Student: The target is a TerB family tellurite resistance protein from unclassified Ignavibacteria.

Target sequence: MFTILDKSNYLKGLLIVAKMNNKIEDGEKDIISSASSRFGFSQDFINETIQNILANDFVPNTPIQFSKPAVAQEFIGECLKLVISKENPAPRELLWLSEVAKINKLENEWFLKEKRSLQKKK

Starting minibinder: LKKNMEGLTPKQREKVLIRIAEMYFPEFFNRMDEKAGKIAKRYAKKAKKLGNDKKKLKKLDKEMQKELVKLWRKLEKKFEKAVIEAEAEN

In silico complex, binder last:
Amino acid sequence: MFTILDKSNYLKGLLIVAKMNNKIEDGEKDIISSASSRFGFSQDFINETIQNILANDFVPNTPIQFSKPAVAQEFIGECLKLVISKENPAPRELLWLSEVAKINKLENEWFLKEKRSLQKKK
Amino acid sequence: LKKNMEGLTPKQREKVLIRIAEMYFPEFFNRMDEKAGKIAKRYAKKAKKLGNDKKKLKKLDKEMQKELVKLWRKLEKKFEKAVIEAEAEN
């Protein structure tokens, strides 16, 4: 079950990952919108928030902790879709996701397996 | 806020809580941008005084990054507190 804070942090994390190369591509915007709208966030809010983060120069890459490991697993899966959708994914994005897995008590072996699985579907 | 939640179904409560989160979400980023800008200005003045001393400039940048992370965590706590308080019925 996702708390309201989990849903908010989920959106925040997607935006952080998507912005790491200072550009959010159209395919990434679609992934962010699809993942966020299922939580009940309005499309207008999502669009405005994407524009706000693109305009913001001071978004640090601190890892996010969720209420449960299962929530973090879902988040990391969606973020890996974002990262793999990029033509040239940055190693920093993958490193950040591994740190998110760690702070949320997920095994590194699980993270590597999840990454490998999603790379096959590119 | 508390008065508006009385008599709501769980689904109606969730809608209200999502709208509240939407209200606080932009404030979090706007506050970060405002306060981080002031920090960056202060460190830019310090950096001018160091000239081309690459060692001291690198150390100063690390100090600024630590300060920015502290600010971000402080603002995250405020946002989380606001959402948690809104989510908890009184």

Tutor: All structures and binding outcomes here are computed predictions, not laboratory measurements.

Student: What does E76H do? The binder's Glu76 forms a salt bridge with target Lys12.

Tutor: The modelled interface deteriorates, and the binder cannot be placed reliably. Histidine is mostly neutral, so it probably cannot replace that charge pairing.

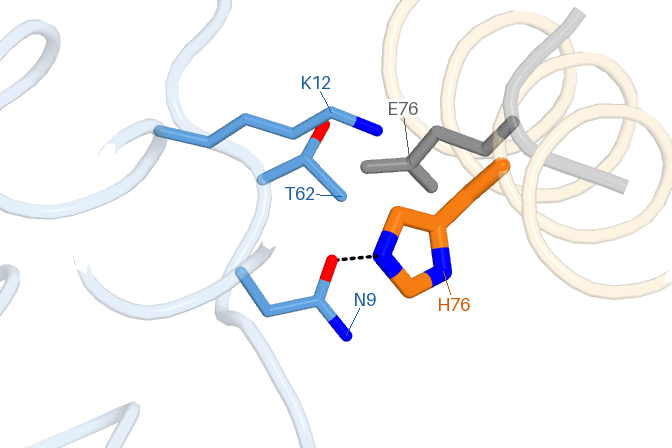
E76H near target Asn9, Lys12 and Thr62, with the old side chain gray, the new orange and target residues blue. Here and below, any dashes link polar atoms that lie close in one sampled model; the discussion ignores those that don't recur across predictions.

Student: And E22V? Binder Glu22 rests against target Phe41 and Phe45 and hydrogen-bonds to the Ser42 backbone.

Tutor: The predicted effect is negative, with no dependable binding arrangement. Valine likely lacks the necessary reach, and its side chain cannot hydrogen-bond.

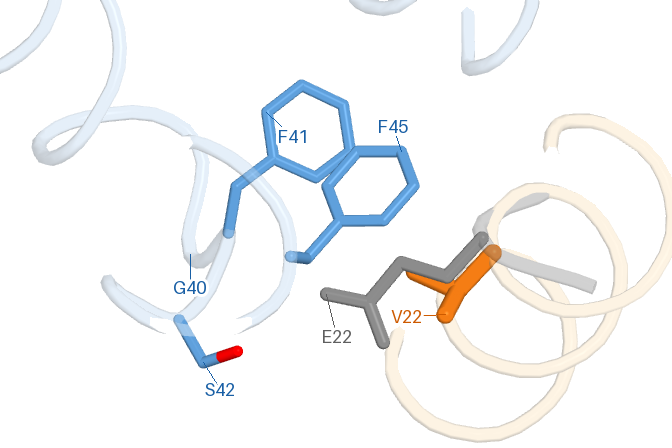
E22V beside target Phe41, Ser42 and Phe45.

Student: Suppose I18F, E22Y, F28E and R73S come together. Besides Glu22's contacts, binder Ile18 touches target Ile4 and Phe41, Phe28 meets target Lys12, and Arg73 grazes target Thr62.

Tutor: The modelled interface deteriorates. Placement is uncertain; larger rings may crowd the site, but no single substitution can be blamed.

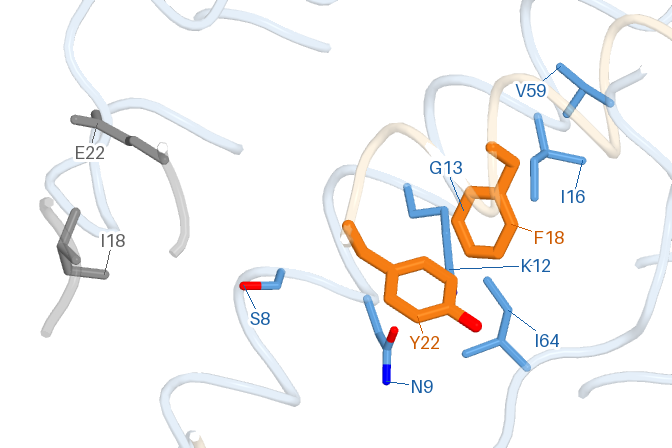
E22Y and I18F overlaid on the template's pose, with target Ser8, Asn9, Lys12 and Val59.

Student: What about F29L? Binder Phe29 contacts target Ile53 and Val59, with a backbone hydrogen bond to Asn56.

Tutor: The modelled interface improves, so this candidate becomes the template for further substitutions. Leu29 keeps target Ile53, and binder Arg73 settles against target Thr62, while binder Phe25 loses target Ser8, Leu11 and Leu15. These contacts do not readily explain the gain.

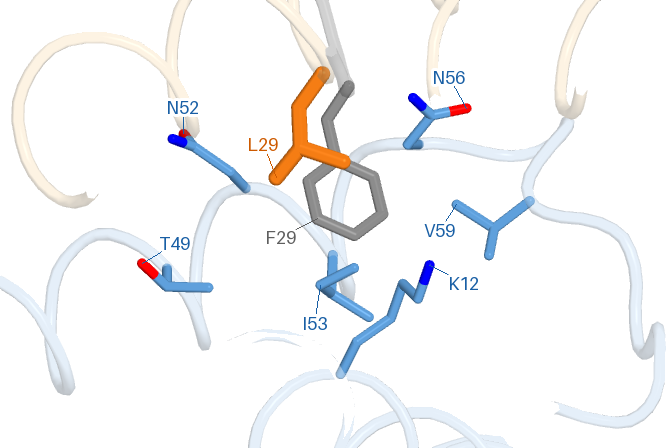
F29L among target Ile53, Asn56 and Val59.

Student: How does F25Y fare? Binder Phe25 now touches target Lys12, Phe45 and Thr49.

Tutor: Its predicted effect is positive, and it joins the template. Tyr25 trades target Lys12 for Ser8, and binder Glu22 adds a hydrogen bond to target Ser42. The new hydroxyl shows no bond to the target, so subtle repositioning may be responsible.

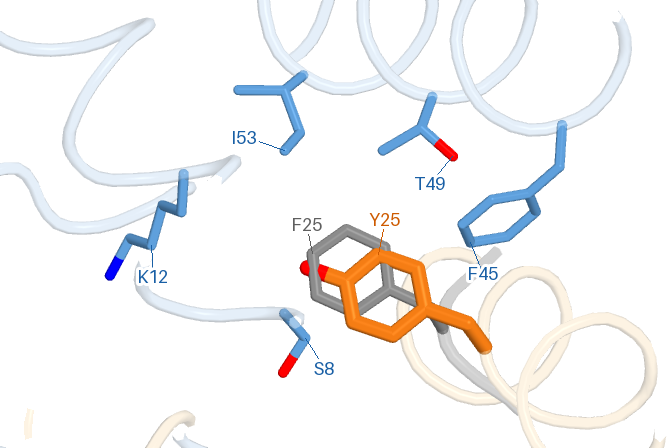
F25Y among target Ser8, Lys12, Phe45 and Thr49.

Student: And E22A, where the binder's glutamate engages target Phe41, Ser42 and Phe45?

Tutor: The modelled interface deteriorates sharply, leaving no trustworthy placement. Like valine, alanine presumably sacrifices both reach and hydrogen bonding.

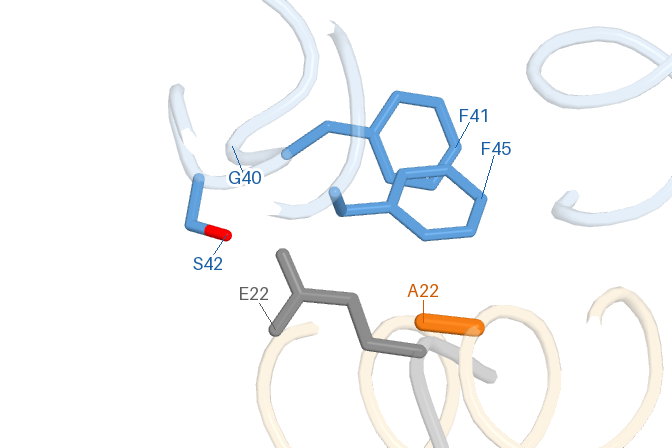
E22A beside target Phe41, Ser42 and Phe45.

Student: Consider L17A, L29S, V69M and E80S together. Binder Leu17, Val69 and Glu80 touch target Ile4, Pro60 and Leu5 respectively, while Leu29 only brushes target Asn52, Ile53 and Asn56.

Tutor: The predicted effect is strongly negative. The binder shifts: Ser29 hydrogen-bonds to target Lys12 and Met69 reaches target Ile103, while Ala17 and Ser80 largely lose their partners. Thinner hydrophobic packing may contribute, though the substitutions cannot be separated.

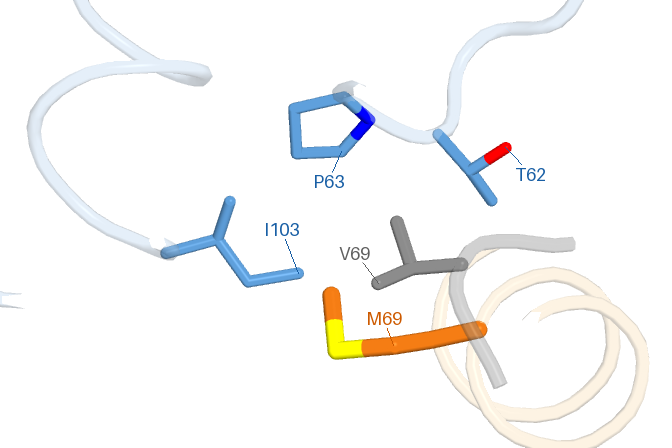
V69M near target Thr62, Pro63 and Ile103, with the old binder overlaid on the new pose.

Student: What happens with Y25M? Binder Tyr25 lies against target Ser8, Phe45 and Thr49.

Tutor: The modelled interface deteriorates greatly. Met25 touches target Ser8, Lys12 and Phe45 but loses Thr49, and binder Glu22 loses its added bond to target Ser42. A flexible chain probably fills this space less well than a ring.

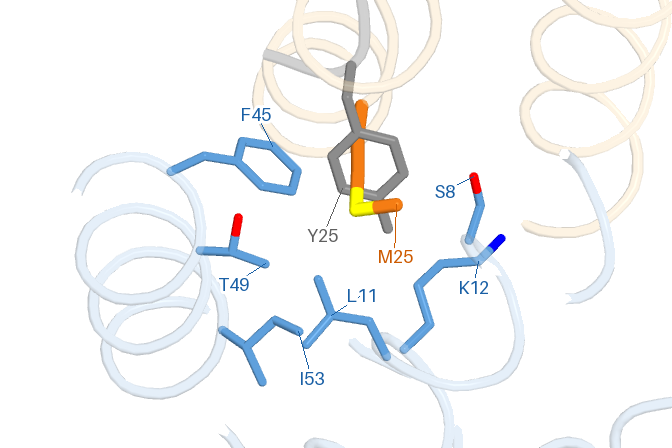
Y25M among target Ser8, Lys12, Phe45 and Thr49.

Student: And Y25M with K11E, G37Q and E80N? Beyond Tyr25's contacts, binder Lys11 has no steady partner, Gly37 grazes target Phe58, and Glu80 touches target Leu5.

Tutor: Again the predicted effect is strongly negative. Met25 makes the same contacts as before, and the other substituted positions change little, so the missing ring is the likeliest cause.

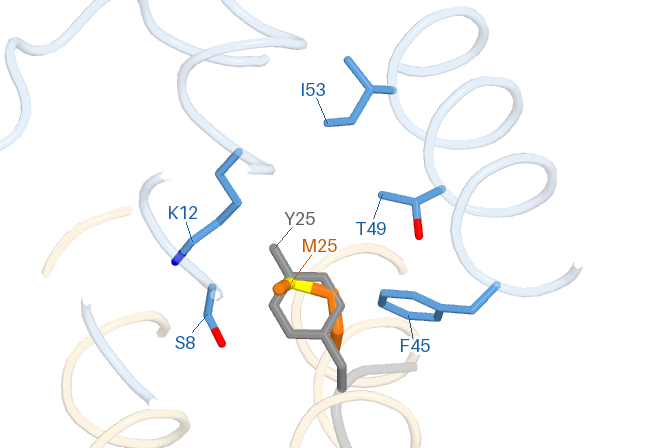
Y25M in this combination, with target Ser8, Lys12, Phe45 and Thr49.

Student: What of A40F? Binder Ala40 sits against target Phe58.

Tutor: The modelled interface deteriorates severely, and no convincing arrangement emerges. There is probably too little room for another ring.

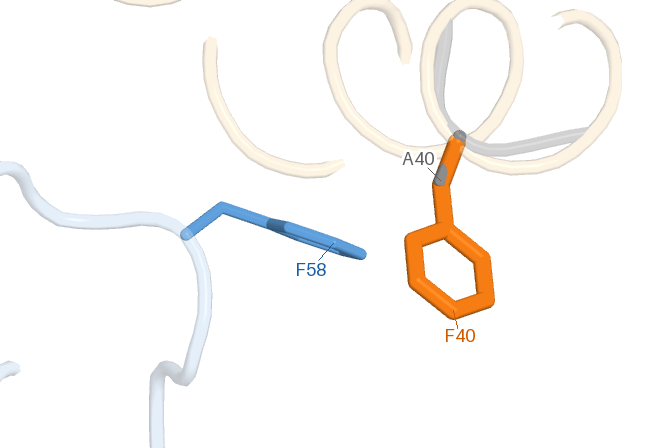
A40F overlaid on the template's pose, beside target Phe58.

Student: Suppose Y25M accompanies A36S, Q65K and I84R. Binder Tyr25 has its usual partners, Ala36 touches target Phe58, and Gln65 and Ile84 lack steady contacts.

Tutor: The predicted effect is about neutral, so the template stays. Met25 packs as before, Ser36 hydrogen-bonds to target Asn56, and Arg84 touches target Leu5. The accompanying substitutions apparently offset the methionine, but this candidate cannot show which matters.

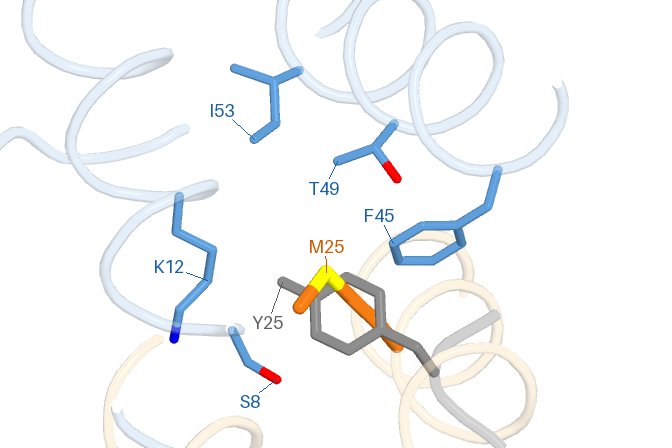
Y25M in this candidate, near target Ser8, Lys12, Phe45 and Ile53.

Student: How about F79D? Binder Phe79 covers target Ile4 and Leu5.

Tutor: A large negative effect is predicted, with the binder's position unresolved. Aspartate likely removes hydrophobic cover and puts a charge against nonpolar side chains.

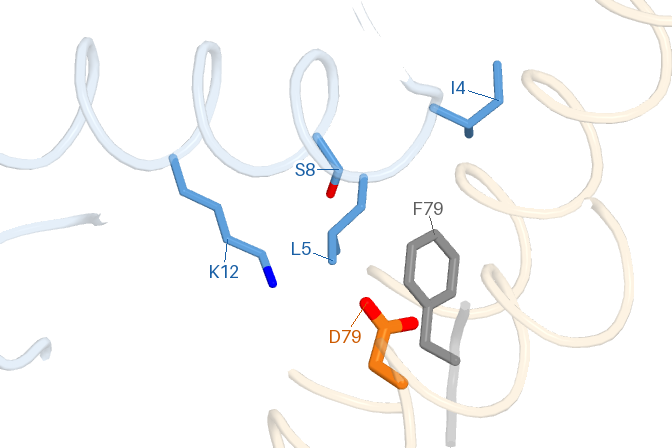
F79D near target Ile4, Leu5 and Ser8.

Student: And A36S alone, replacing the binder alanine against target Phe58?

Tutor: The modelled interface improves, and Ser36 enters the template. It hydrogen-bonds to target Asn56, while binder Leu68 picks up target Phe58 and Leu29 regains target Ile53. A small hydroxyl seems to suit this polar neighbour, and may have helped offset Met25 earlier.

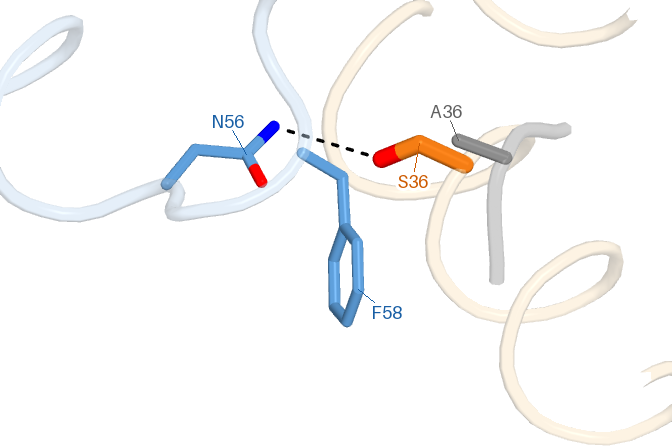
A36S beside target Asn56 and Phe58.

Student: What about K3V, Y25F, P26R and M32Y? Binder Lys3 has no steady partner, Tyr25 touches target Ser8, Phe45 and Thr49, Pro26 skims target Phe45 and Glu48, and Met32 meets target Val59.

Tutor: Together their predicted effect is positive, and all pass into the template. Phe25 adds target Leu11 and Lys12. Arg26 leans on target Phe45 and forms a salt bridge with Glu48. Tyr32 spans target Phe58, Val59 and Pro60, hydrogen-bonding to the Phe58 backbone, while Val3 stays unengaged. Charge pairing and broader packing plausibly help, though no substitution is isolated.

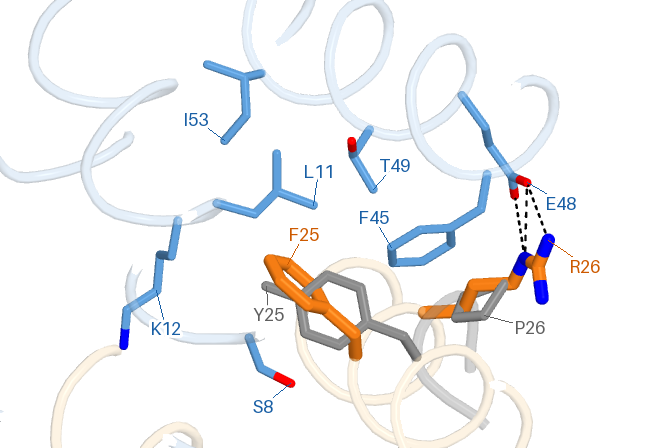
Y25F and P26R with target Leu11, Lys12, Phe45 and Glu48.

Student: What does I18Y do? Binder Ile18 contacts target Ile4, Gly40 and Phe41.

Tutor: The modelled interface deteriorates. Tyr18 adds hydrogen bonds to target Lys7 and the Phe39 backbone, but binder Glu14 loses its salt bridge with Lys7, and binder Glu87 its bond to the target's Ile4 backbone. The bulky ring may displace better interactions than it supplies.

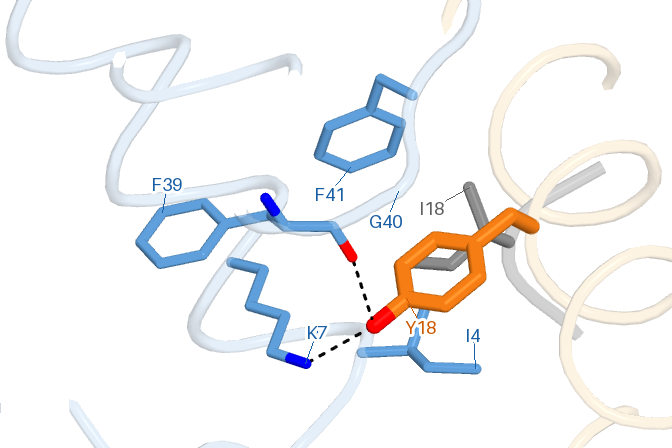
I18Y among target Ile4, Lys7, Phe39 and Phe41.

Student: And I18V, starting from those same isoleucine contacts?

Tutor: The modelled interface is essentially unchanged, and the template keeps isoleucine. Val18 retains target Gly40 and Phe41 but loses Ile4, suggesting that this particular contact is dispensable.

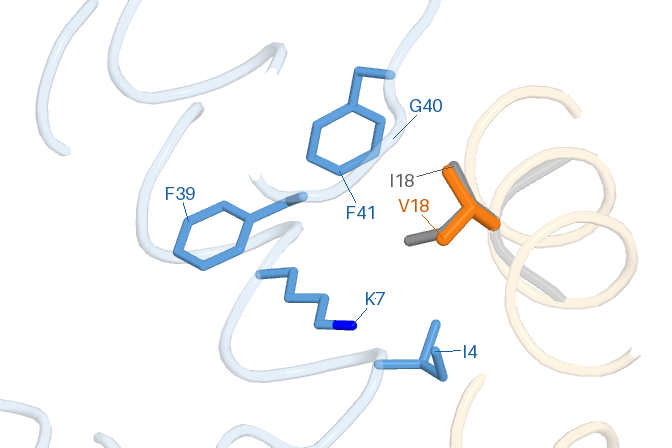
I18V near target Ile4, Gly40 and Phe41.

Student: How does E80H fare? Binder Glu80 rests on target Leu5.

Tutor: Little effect is predicted, so it is not carried forward. His80 keeps Leu5 and hydrogen-bonds to target Asn9, while binder Phe79 loses Leu5. Gain and loss may cancel.

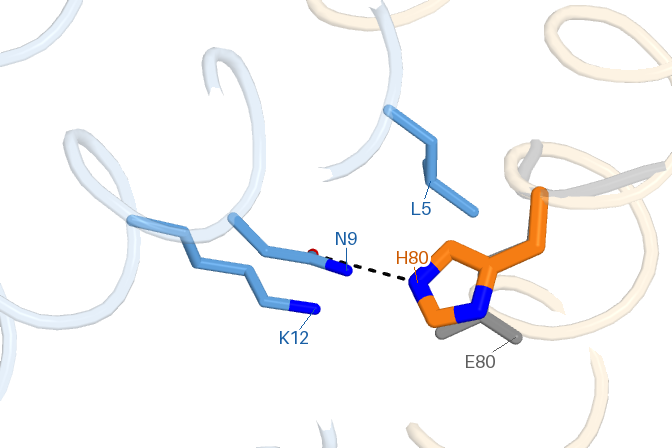
E80H near target Leu5, Asn9 and Lys12.

Student: Which candidate is best overall?

Tutor: The one carrying K3V, P26R, F29L, M32Y and A36S, with phenylalanine restored at position 25. Its modelled interface is confidently placed and far better than the starting one.

Final sequence: LKVNMEGLTPKQREKVLIRIAEMYFREFLNRYDEKSGKIAKRYAKKAKKLGNDKKKLKKLDKEMQKELVKLWRKLEKKFEKAVIEAEAEN

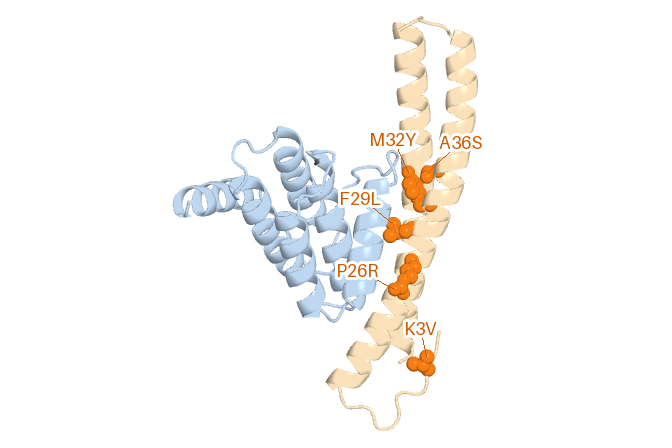
The whole complex, target pale blue and binder pale orange, with side chains that differ from the start as orange spheres.

Student: So what does this target want from a binder?

Tutor: On the binder's first helix, the predictions favor an aromatic ring at 25 against target Ser8, Phe45 and Thr49, glutamate at 22 reaching target Ser42, and a compact branched side chain at 18. Leucine is preferred to phenylalanine at 29, serine at 36 suits target Asn56, and position 40 is better kept small beside target Phe58. Binder Arg26 and Tyr32 are supported only as part of a group.

On the second helix, they favor a hydrophobic ring at 79 over target Leu5 and an acid at 76 facing target Lys12. Binder Trp72 also covers target Val59, Pro60 and Thr62, though no candidate varies it. The predictions argue against shortening Glu22, replacing the ring at 25 with methionine, putting an acid at 79, or adding bulky rings at 18 and 40.